# Tuning a nanobody against a bacterial YbhB/YbcL family protein

The target was a bacterial Raf kinase inhibitor-like protein of the YbhB/YbcL family, or possibly one domain of it, and the binder was a nanobody (VHH).

Target sequence: MTEVLDFQSVPVNLGLAGDKPFAKPDEAECWRKDTVRFQSVDPFTVDFKNESPFATDPIEGAKTNGLYEAVVTVRPDAPDDDHHYPYTLTVGGHTVDPEIVVKKDPTQNGN

Starting nanobody: DVQLVESGGGLVQPGGSLRLSCAASESNFDYYLFAWYRQGPGEQRELVAVIEFDIYKYYADSVKGRFTISRDNAKNMVYLLMSNLRPEDTAVYYCNRDVDDPWGQGTQVTVSS

The predicted pose of the binder on its target:
Amino acid sequence: MTEVLDFQSVPVNLGLAGDKPFAKPDEAECWRKDTVRFQSVDPFTVDFKNESPFATDPIEGAKTNGLYEAVVTVRPDAPDDDHHYPYTLTVGGHTVDPEIVVKKDPTQNGN
Amino acid sequence: DVQLVESGGGLVQPGGSLRLSCAASESNFDYYLFAWYRQGPGEQRELVAVIEFDIYKYYADSVKGRFTISRDNAKNMVYLLMSNLRPEDTAVYYCNRDVDDPWGQGTQVTVSS
Repeated sequence: MTEVLDFQSVPVNLGLAGDKPFAKPDEAECWRKDTVRFQSVDPFTVDFKNESPFATDPIEGAKTNGLYEAVVTVRPDAPDDDHHYPYTLTVGGHTVDPEIVVKKDPTQNGN
Repeated sequence: DVQLVESGGGLVQPGGSLRLSCAASESNFDYYLFAWYRQGPGEQRELVAVIEFDIYKYYADSVKGRFTISRDNAKNMVYLLMSNLRPEDTAVYYCNRDVDDPWGQGTQVTVSS
């Protein structure tokens, strides 16, 4: 099996500390076609404020192995010029506004 | 490419204590949720405890008040301190951070008089 080094799994931890929701990282950096994995012990919704870098919007966690997860792939045509995609994270009825940043993969040289 | 290595299991009498360790071998440790699971004889693997960057900790009802999850970011280690162990805690214990990561070998905990 030949595997080309071109796609990554980018974790984004979502949660609620007391009544304060969080995303870690708060600005998740990824490339086109990367998989982004939103994960939490709590149910969550990711709702992009403008354009989404994914085909799915809004994104809701589904329970898998006792955790809530959503696995989505950055569109191959998403703007990748350090393009910021702010979203509203909702956890436990509380909200915060993190973002996804799509960057050009330096190893792909404009592909 | 991530290896999570569980250790610290053993044979212990009811009421005893053990500390399990999970060694992670890579950067970005702070961005990962870490979870302990266990699988008892004839049972499905179940979620036991979760830690999210020291901000949030979750425990299954069956272990609440007896088990404590913690992490040491300088050593890239996650721990499960198990106190007041009962025979029903007998299981292979696994740590995990990402559903796409392969499960490790686990560490056997046996609670028997």

The site on the target included strand residues such as Pro11, Asn13, Phe22, Lys24, Arg37, Gln39 and Glu69, along with loop residues Pro25, Val41 and Asn65. Numbering runs sequentially along each chain and follows no antibody scheme.

All structures and outcomes here came from computation, and no affinity was measured. Each mutant was compared with the parent, meaning the best design up to that point. Every substitution was in the nanobody, and the contact partners named belong to the target.

## L33W

Leu33, in CDR1, rested against the target's Gln39. Replacing it with tryptophan was predicted to be damaging. The model could not place the mutant reliably, so its contacts were unknown, but the large indole ring may have needed more room than the site offered.

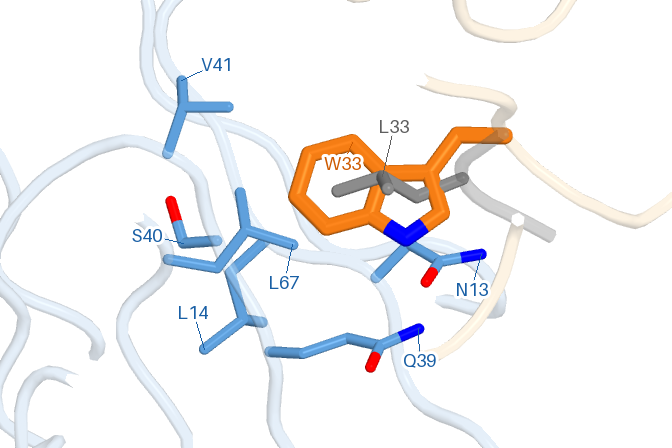
L33W near target Gln39, Val41 and Leu67, with the old side chain in gray, the new one in orange and target residues in blue. Throughout, dashed lines are the polar contacts of just the one model drawn; the text counts only contacts that most of the models share.

## Y31R

Tyr31 of CDR1 lay against Pro25 and hydrogen-bonded to Asn13 through its own backbone. Arginine was predicted to be tolerated, though the parent was retained. The Pro25 contact disappeared, as did one between nanobody Ile55 and Phe22. The hydrogen bond survived, probably because a backbone bond needs no particular side chain.

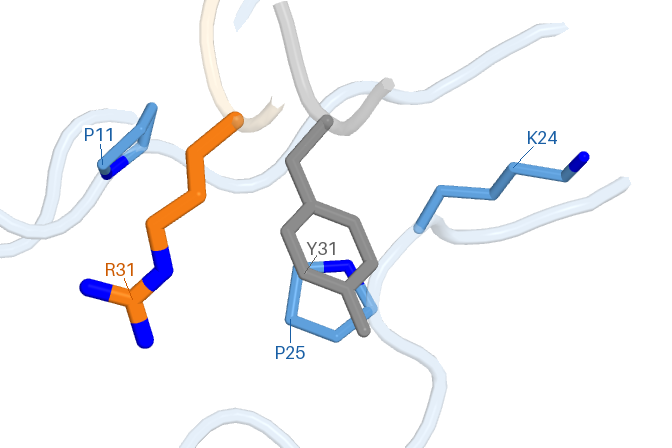
Y31R with target Pro11, Lys24 and Pro25.

## D98K

In CDR3, Asp98 packed against Arg37 and formed a salt bridge with it. Reversing the charge was predicted to be harmless, and the parent stayed. Lys98 still lay against Arg37 despite their like charges, while nanobody Ile55 lost touch with Phe22. The salt bridge had apparently contributed little overall, as can happen when water competes for charged groups.

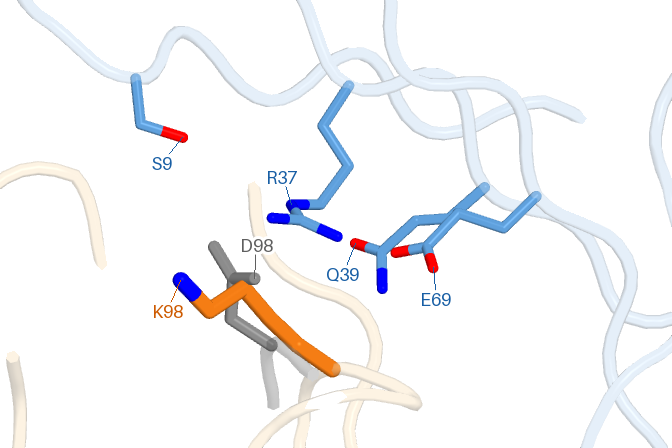
D98K with target Arg37, Gln39 and Glu69.

## L33P

Proline replaced the leucine that contacted Gln39. By the model, this mutant was less likely to bind, and no dependable pose emerged. Proline restricts the backbone and lacks an amide hydrogen. Together with the tryptophan result, this suggested that position 33 needed both a modest side chain and an ordinary backbone.

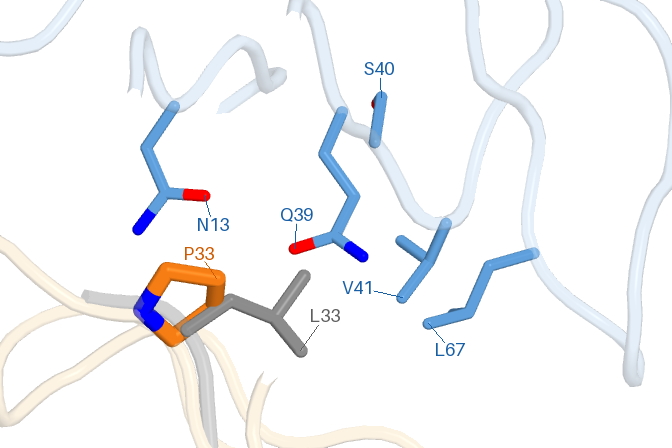
L33P, overlaid on the parent's pose, with target Gln39, Ser40 and Leu67.

## V50F

Val50 of CDR2 made a hydrophobic contact with the target's Val41. The prediction for phenylalanine was harmful, with no trustworthy arrangement of the complex. Both side chains are nonpolar, so size or shape was the likelier problem: nanobody Tyr56 and Tyr58 already pressed on the same valine.

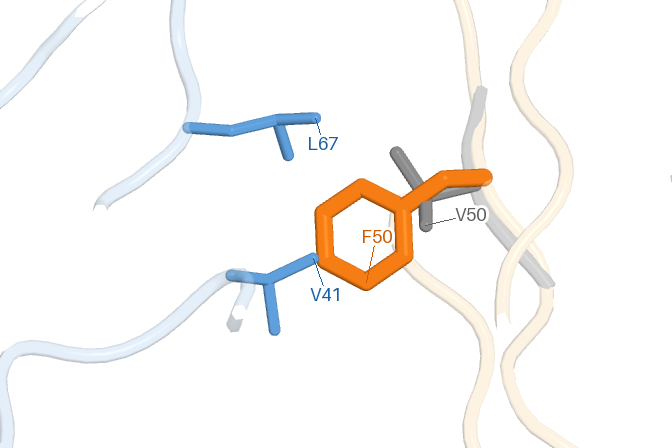
V50F, overlaid on the parent's pose, with target Val41 and Leu67.

## D98G

This substitution removed the Asp98 side chain, and with it the packing and salt bridge to Arg37. It was predicted to be advantageous, and the mutant became the parent. Gly98 only grazed Gln39 and Glu69, but its neighbor Val99 gained a backbone hydrogen bond to Glu69. Glycine's small size and flexibility may have let CDR3 settle against the strand, even though nanobody Arg97 now approached the similarly charged Arg37.

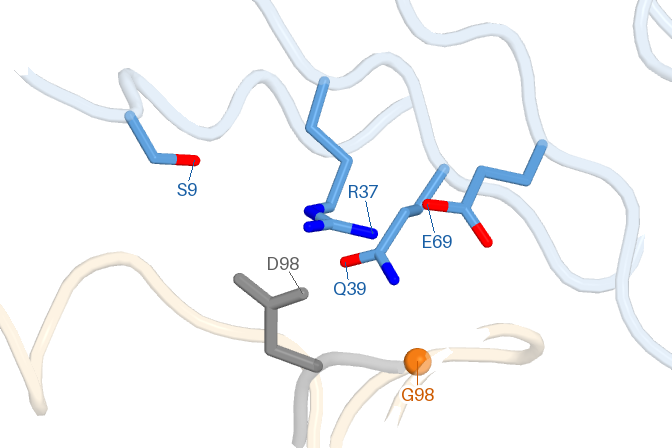
D98G with target Arg37, Gln39 and Glu69.

## E52P

In the new parent, Glu52 of CDR2 only brushed its surroundings, which included Asn13, Leu14, Phe22 and Ser40. Proline was predicted to be tolerated but was not carried forward. Pro52 made a backbone hydrogen bond to Asn13, and the even outcome suggested that the glutamate's charge was dispensable.

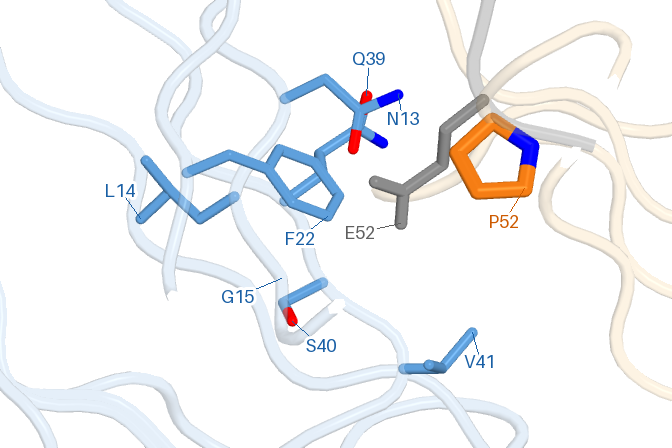
E52P with target Asn13, Leu14, Phe22 and Ser40.

## Y31F

Tyr31 now touched Pro11 as well as Pro25, alongside its backbone bond to Asn13. Deleting its hydroxyl left the mutant about as likely to bind, by the model, so the parent stood. Phe31 lay against Lys24 and Pro25, without the Pro11 contact or the hydrogen bond. Even that bond therefore seemed replaceable.

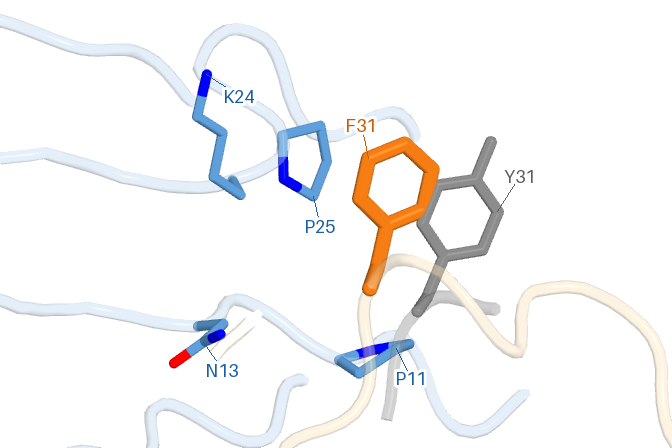
Y31F with target Pro11, Asn13, Lys24 and Pro25.

## Y31F/L33R/G98P

Three residues changed together: Tyr31, which touched Pro11, Asn13 and Pro25; Leu33, now against Leu67; and Gly98, which skimmed Gln39 and Glu69. The combination was predicted to be severely damaging and yielded no reliable pose. Y31F had been neutral alone, which pointed toward the other two. Arginine may have put a charge against a hydrophobic partner, or proline may have stiffened CDR3, but their effects could not be separated.

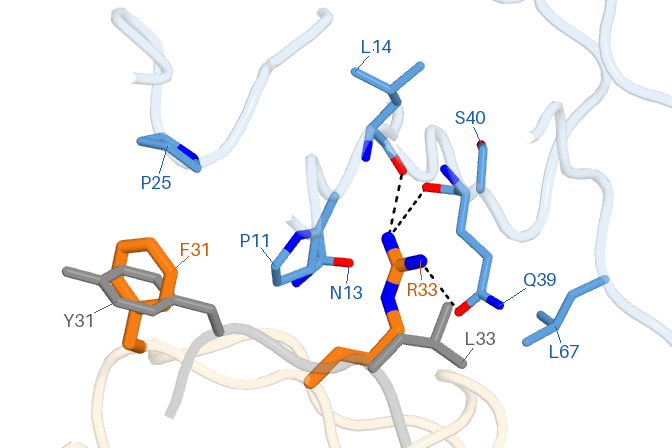
The L33R and Y31F substitutions with target Pro11, Pro25, Gln39 and Leu67.

## V99A

Val99 in CDR3 packed against Thr64 and Glu69, and its backbone hydrogen-bonded to Glu69. Trimming it to alanine was predicted to be harmless, and the parent was kept. The packing vanished while the hydrogen bond remained, suggesting that the main chain mattered more here than the side chain.

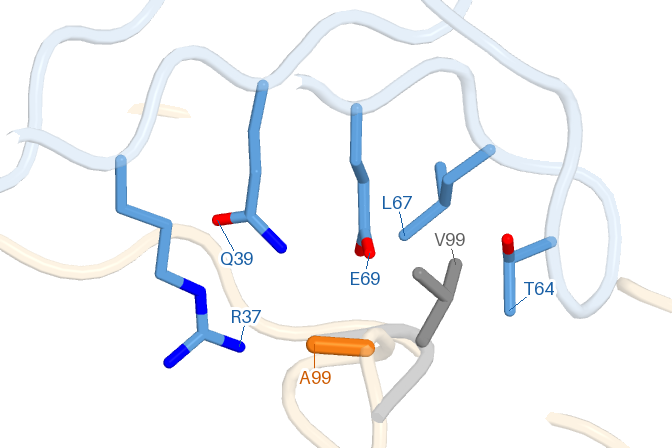
V99A with target Thr64, Leu67 and Glu69.

## I55F

Ile55 of CDR2 leaned on the ring of Phe22. By the model, phenylalanine made binding neither more nor less likely, and it was not adopted. Phe55 formed no lasting contact with the target. Placing one aromatic ring near another had not produced stacking, and the lost contact was probably a minor one.

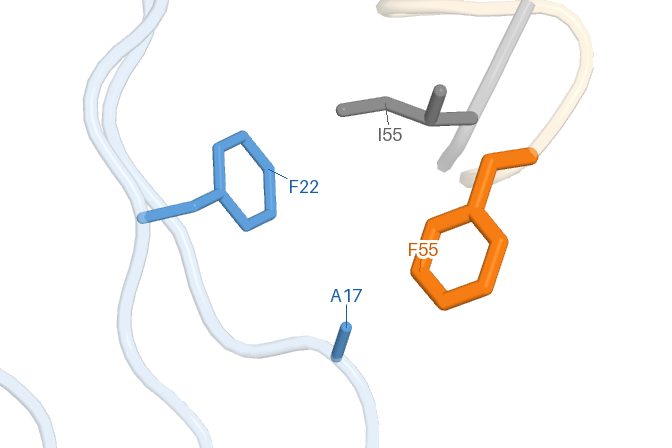
I55F with target Ala17 and Phe22.

## F53W/G98Q/D100R

Phe53 of CDR2 lay against Lys24, Gly98 lightly met Gln39 and Glu69, and Asp100 formed a salt bridge with Arg37 while sitting near the acidic Glu69. Replacing all three was predicted to be very harmful, and the model found no convincing pose. Glutamine may have crowded CDR3, or Arg100 may have been repelled by Arg37, but this mutant could not single out a cause.

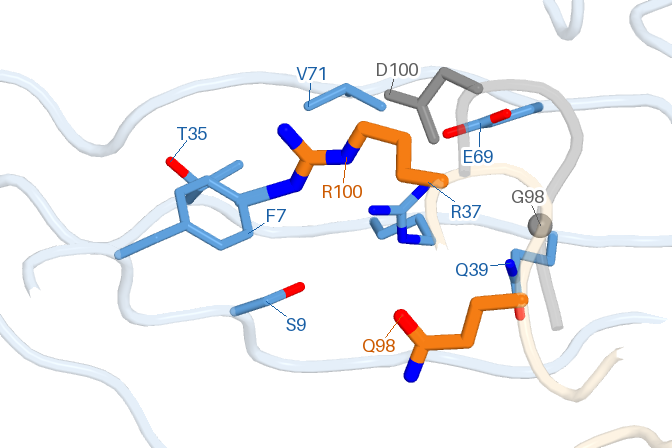
The D100R and G98Q substitutions with target Arg37, Gln39 and Glu69.

## Y31L

Leucine took the place of the tyrosine that contacted Pro11, Pro25 and Asn13. The substitution was predicted to be tolerated, leaving the parent unchanged. Leu31 made only glancing contact with Pro11 and Asn13. With basic, aromatic and aliphatic replacements all accepted, position 31 appeared undemanding.

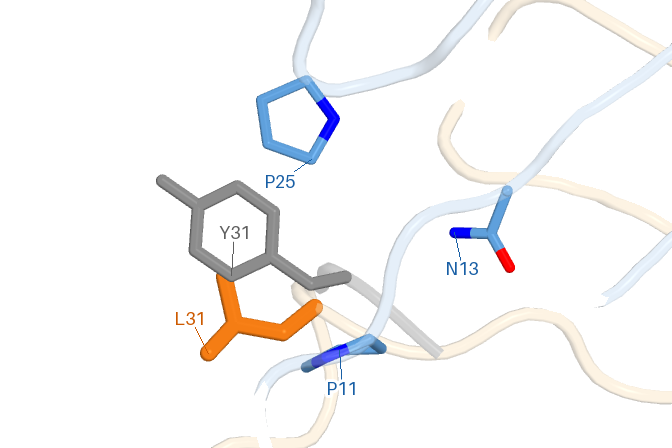
Y31L with target Pro11, Asn13 and Pro25.

## Y32F

The neighboring Tyr32 packed against Pro11. Phenylalanine was predicted to be harmless, although it did not displace the parent. Phe32 kept the same contact, so the ring, a good partner for proline's nonpolar surface, seemed sufficient in this background.

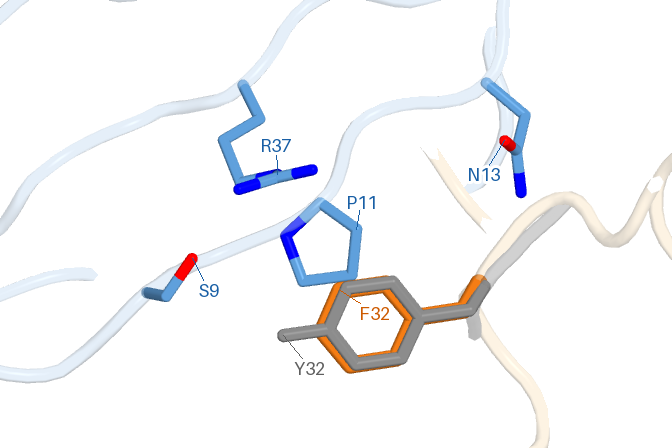
Y32F with target Ser9, Pro11 and Asn13.

## V99I

Val99, which touched Thr64 and both packed and hydrogen-bonded with Glu69, was lengthened by one carbon. The predicted effect was neutral, and valine stayed. Ile99 preserved both interactions with Glu69 but lost Thr64. As with alanine, the backbone bond persisted, which probably explained the indifference to size.

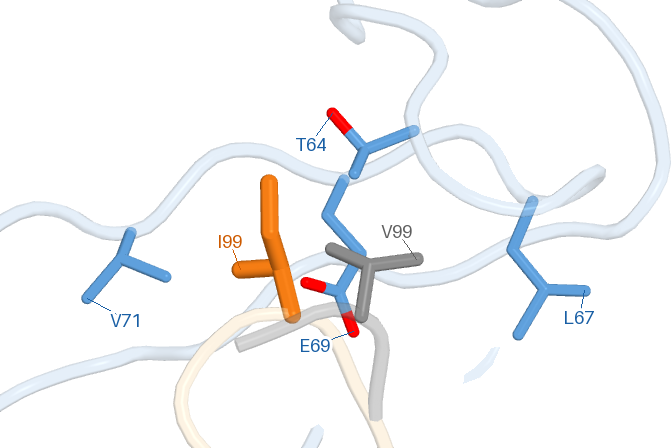
V99I with target Thr64, Leu67 and Glu69.

## N28F/Y31F/E52M

Asn28 of CDR1 just reached Ser9, Tyr31 contacted Pro11, Pro25 and Asn13, and Glu52 sat loosely among Asn13, Leu14, Phe22 and Ser40. By the model, the triple mutant was far more likely to bind, and it became the parent.

Phe28 had no stable target contact, and Phe31 kept only the backbone bond to Asn13. Met52, however, packed against Asn13, Phe22 and Ser40. A flexible, nonpolar side chain plausibly filled this space better than glutamate or the short proline had. Still, E52M was never tested alone, so the gain belonged to the combination.

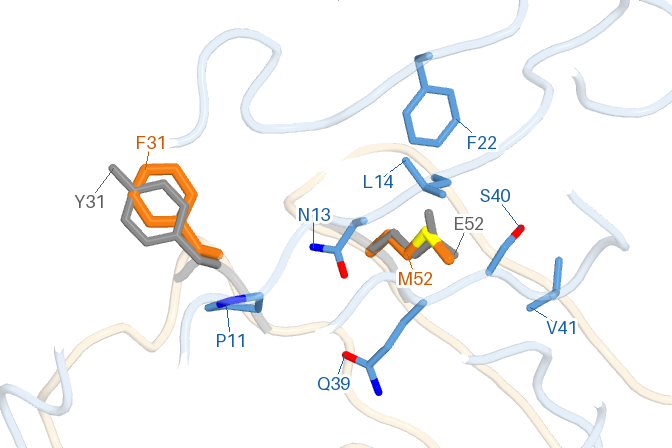
The E52M and Y31F substitutions with target Pro11, Asn13, Phe22 and Ser40.

## S27R/Y58G/V99I

Ser27 of CDR1 had no persistent target partner, Tyr58 of CDR2 covered Val41, and Val99 packed and hydrogen-bonded with Glu69. Changing them together was predicted to be highly damaging.

Arg27 scarcely reached Asp6, Gly58 lost the Val41 contact, and Ile99 packed against Thr64 and Glu69 without the hydrogen bond. Elsewhere, Met52 traded Ser40 for Val41, Leu33 met Leu67, and Ile55 met Phe22. Removing the Tyr58 ring was a plausible cause, since V99I had been tolerated in an earlier parent, but it was not isolated.

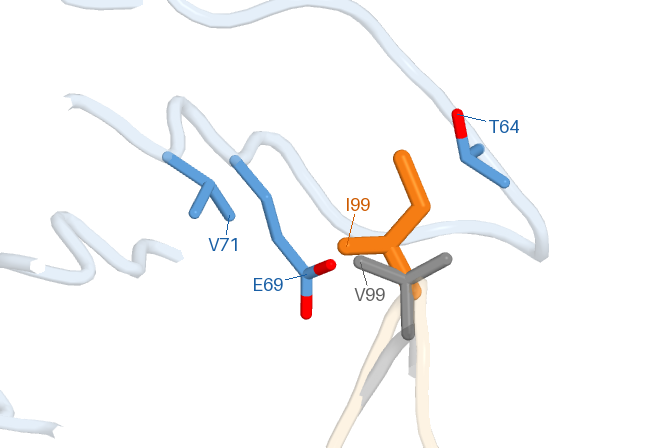
The V99I substitution with target Thr64, Glu69 and Val71.

## F53W

Phe53, which lay against Lys24, was enlarged to tryptophan, this time alone. The substitution was predicted to be helpful and was carried into the parent. Trp53 kept the Lys24 contact, and nanobody Ile55 regained Phe22. The broader ring may have covered more of the lysine's long side chain. The result also suggested that the CDR3 changes had caused the loss in F53W/G98Q/D100R, although the parents differed.

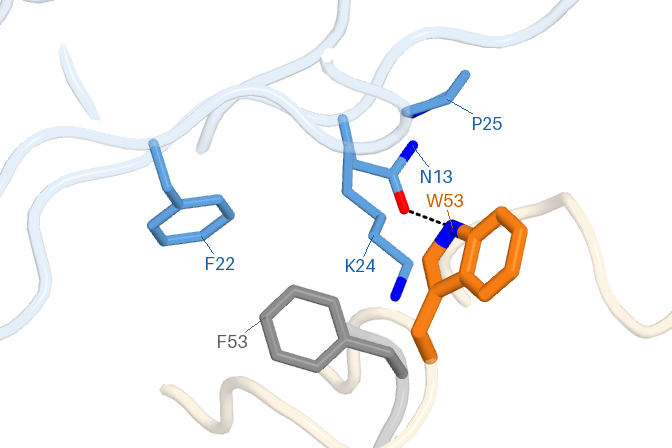
F53W with target Phe22, Lys24 and Pro25.

## G98Y

Gly98, in faint contact with Gln39, Leu67 and Glu69, was exchanged for tyrosine. The model rated this mutant much less likely to bind. Tyr98 packed against Arg37, nanobody Asp100 gained a salt bridge to that arginine, and Leu47 met Leu67, while Ile55 lost Lys24. These contacts did not readily explain so large a drop. The rigid ring may have prevented the CDR3 fit that glycine allowed.

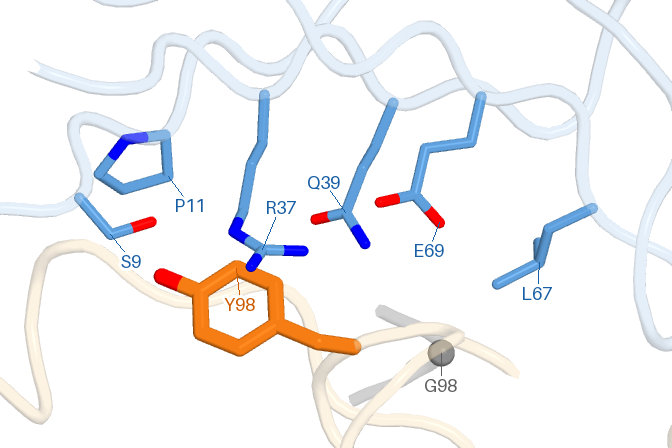
G98Y with target Arg37, Gln39, Leu67 and Glu69.

## The resulting design

The best design carried N28F/Y31F/E52M/F53W/D98G. It was predicted to be far more likely to bind than the starting nanobody, and its interface was modelled with confidence.

Final nanobody: DVQLVESGGGLVQPGGSLRLSCAASESFFDFYLFAWYRQGPGEQRELVAVIMWDIYKYYADSVKGRFTISRDNAKNMVYLLMSNLRPEDTAVYYCNRGVDDPWGQGTQVTVSS

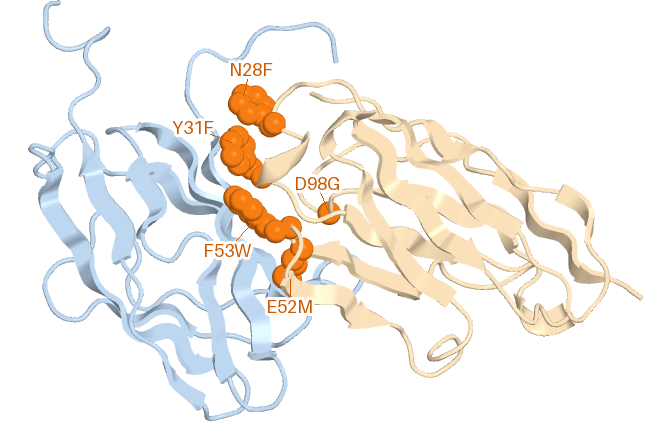
The final complex, with the target in pale blue, the nanobody in pale orange and the side chains that differ from the start as orange spheres.

## What this target wants from a binder

The predictions favored a largely nonpolar CDR2. Met52 sat among the target's Asn13, Leu14, Phe22 and Ser40, a broad aromatic ring at 53 lay on Lys24, and Ile55 touched Phe22 and Lys24. Compact Val50 surrounded Val41 together with Tyr56 and Tyr58.

In CDR1, they favored leucine at 33 against Gln39, while an aromatic ring at 32 covered Pro11. In CDR3, they favored glycine at 98, flanked by backbone hydrogen bonds from Arg97 to Gln39 and from Val99 to Glu69. Framework residues Tyr37, Leu47 and Trp103 met the target's Asn65 and Gly66, but were never varied. Positions 31, 55 and 99 accepted other side chains with little predicted effect.

The predictions argued against bulky rings at 33, 50 and 98, and against proline at 33. Arginine at 33 or 100 and loss of the Tyr58 ring were suspect too, though seen only in combinations. Overall, the model favored close nonpolar packing and a flexible CDR3 over charge pairing with Arg37.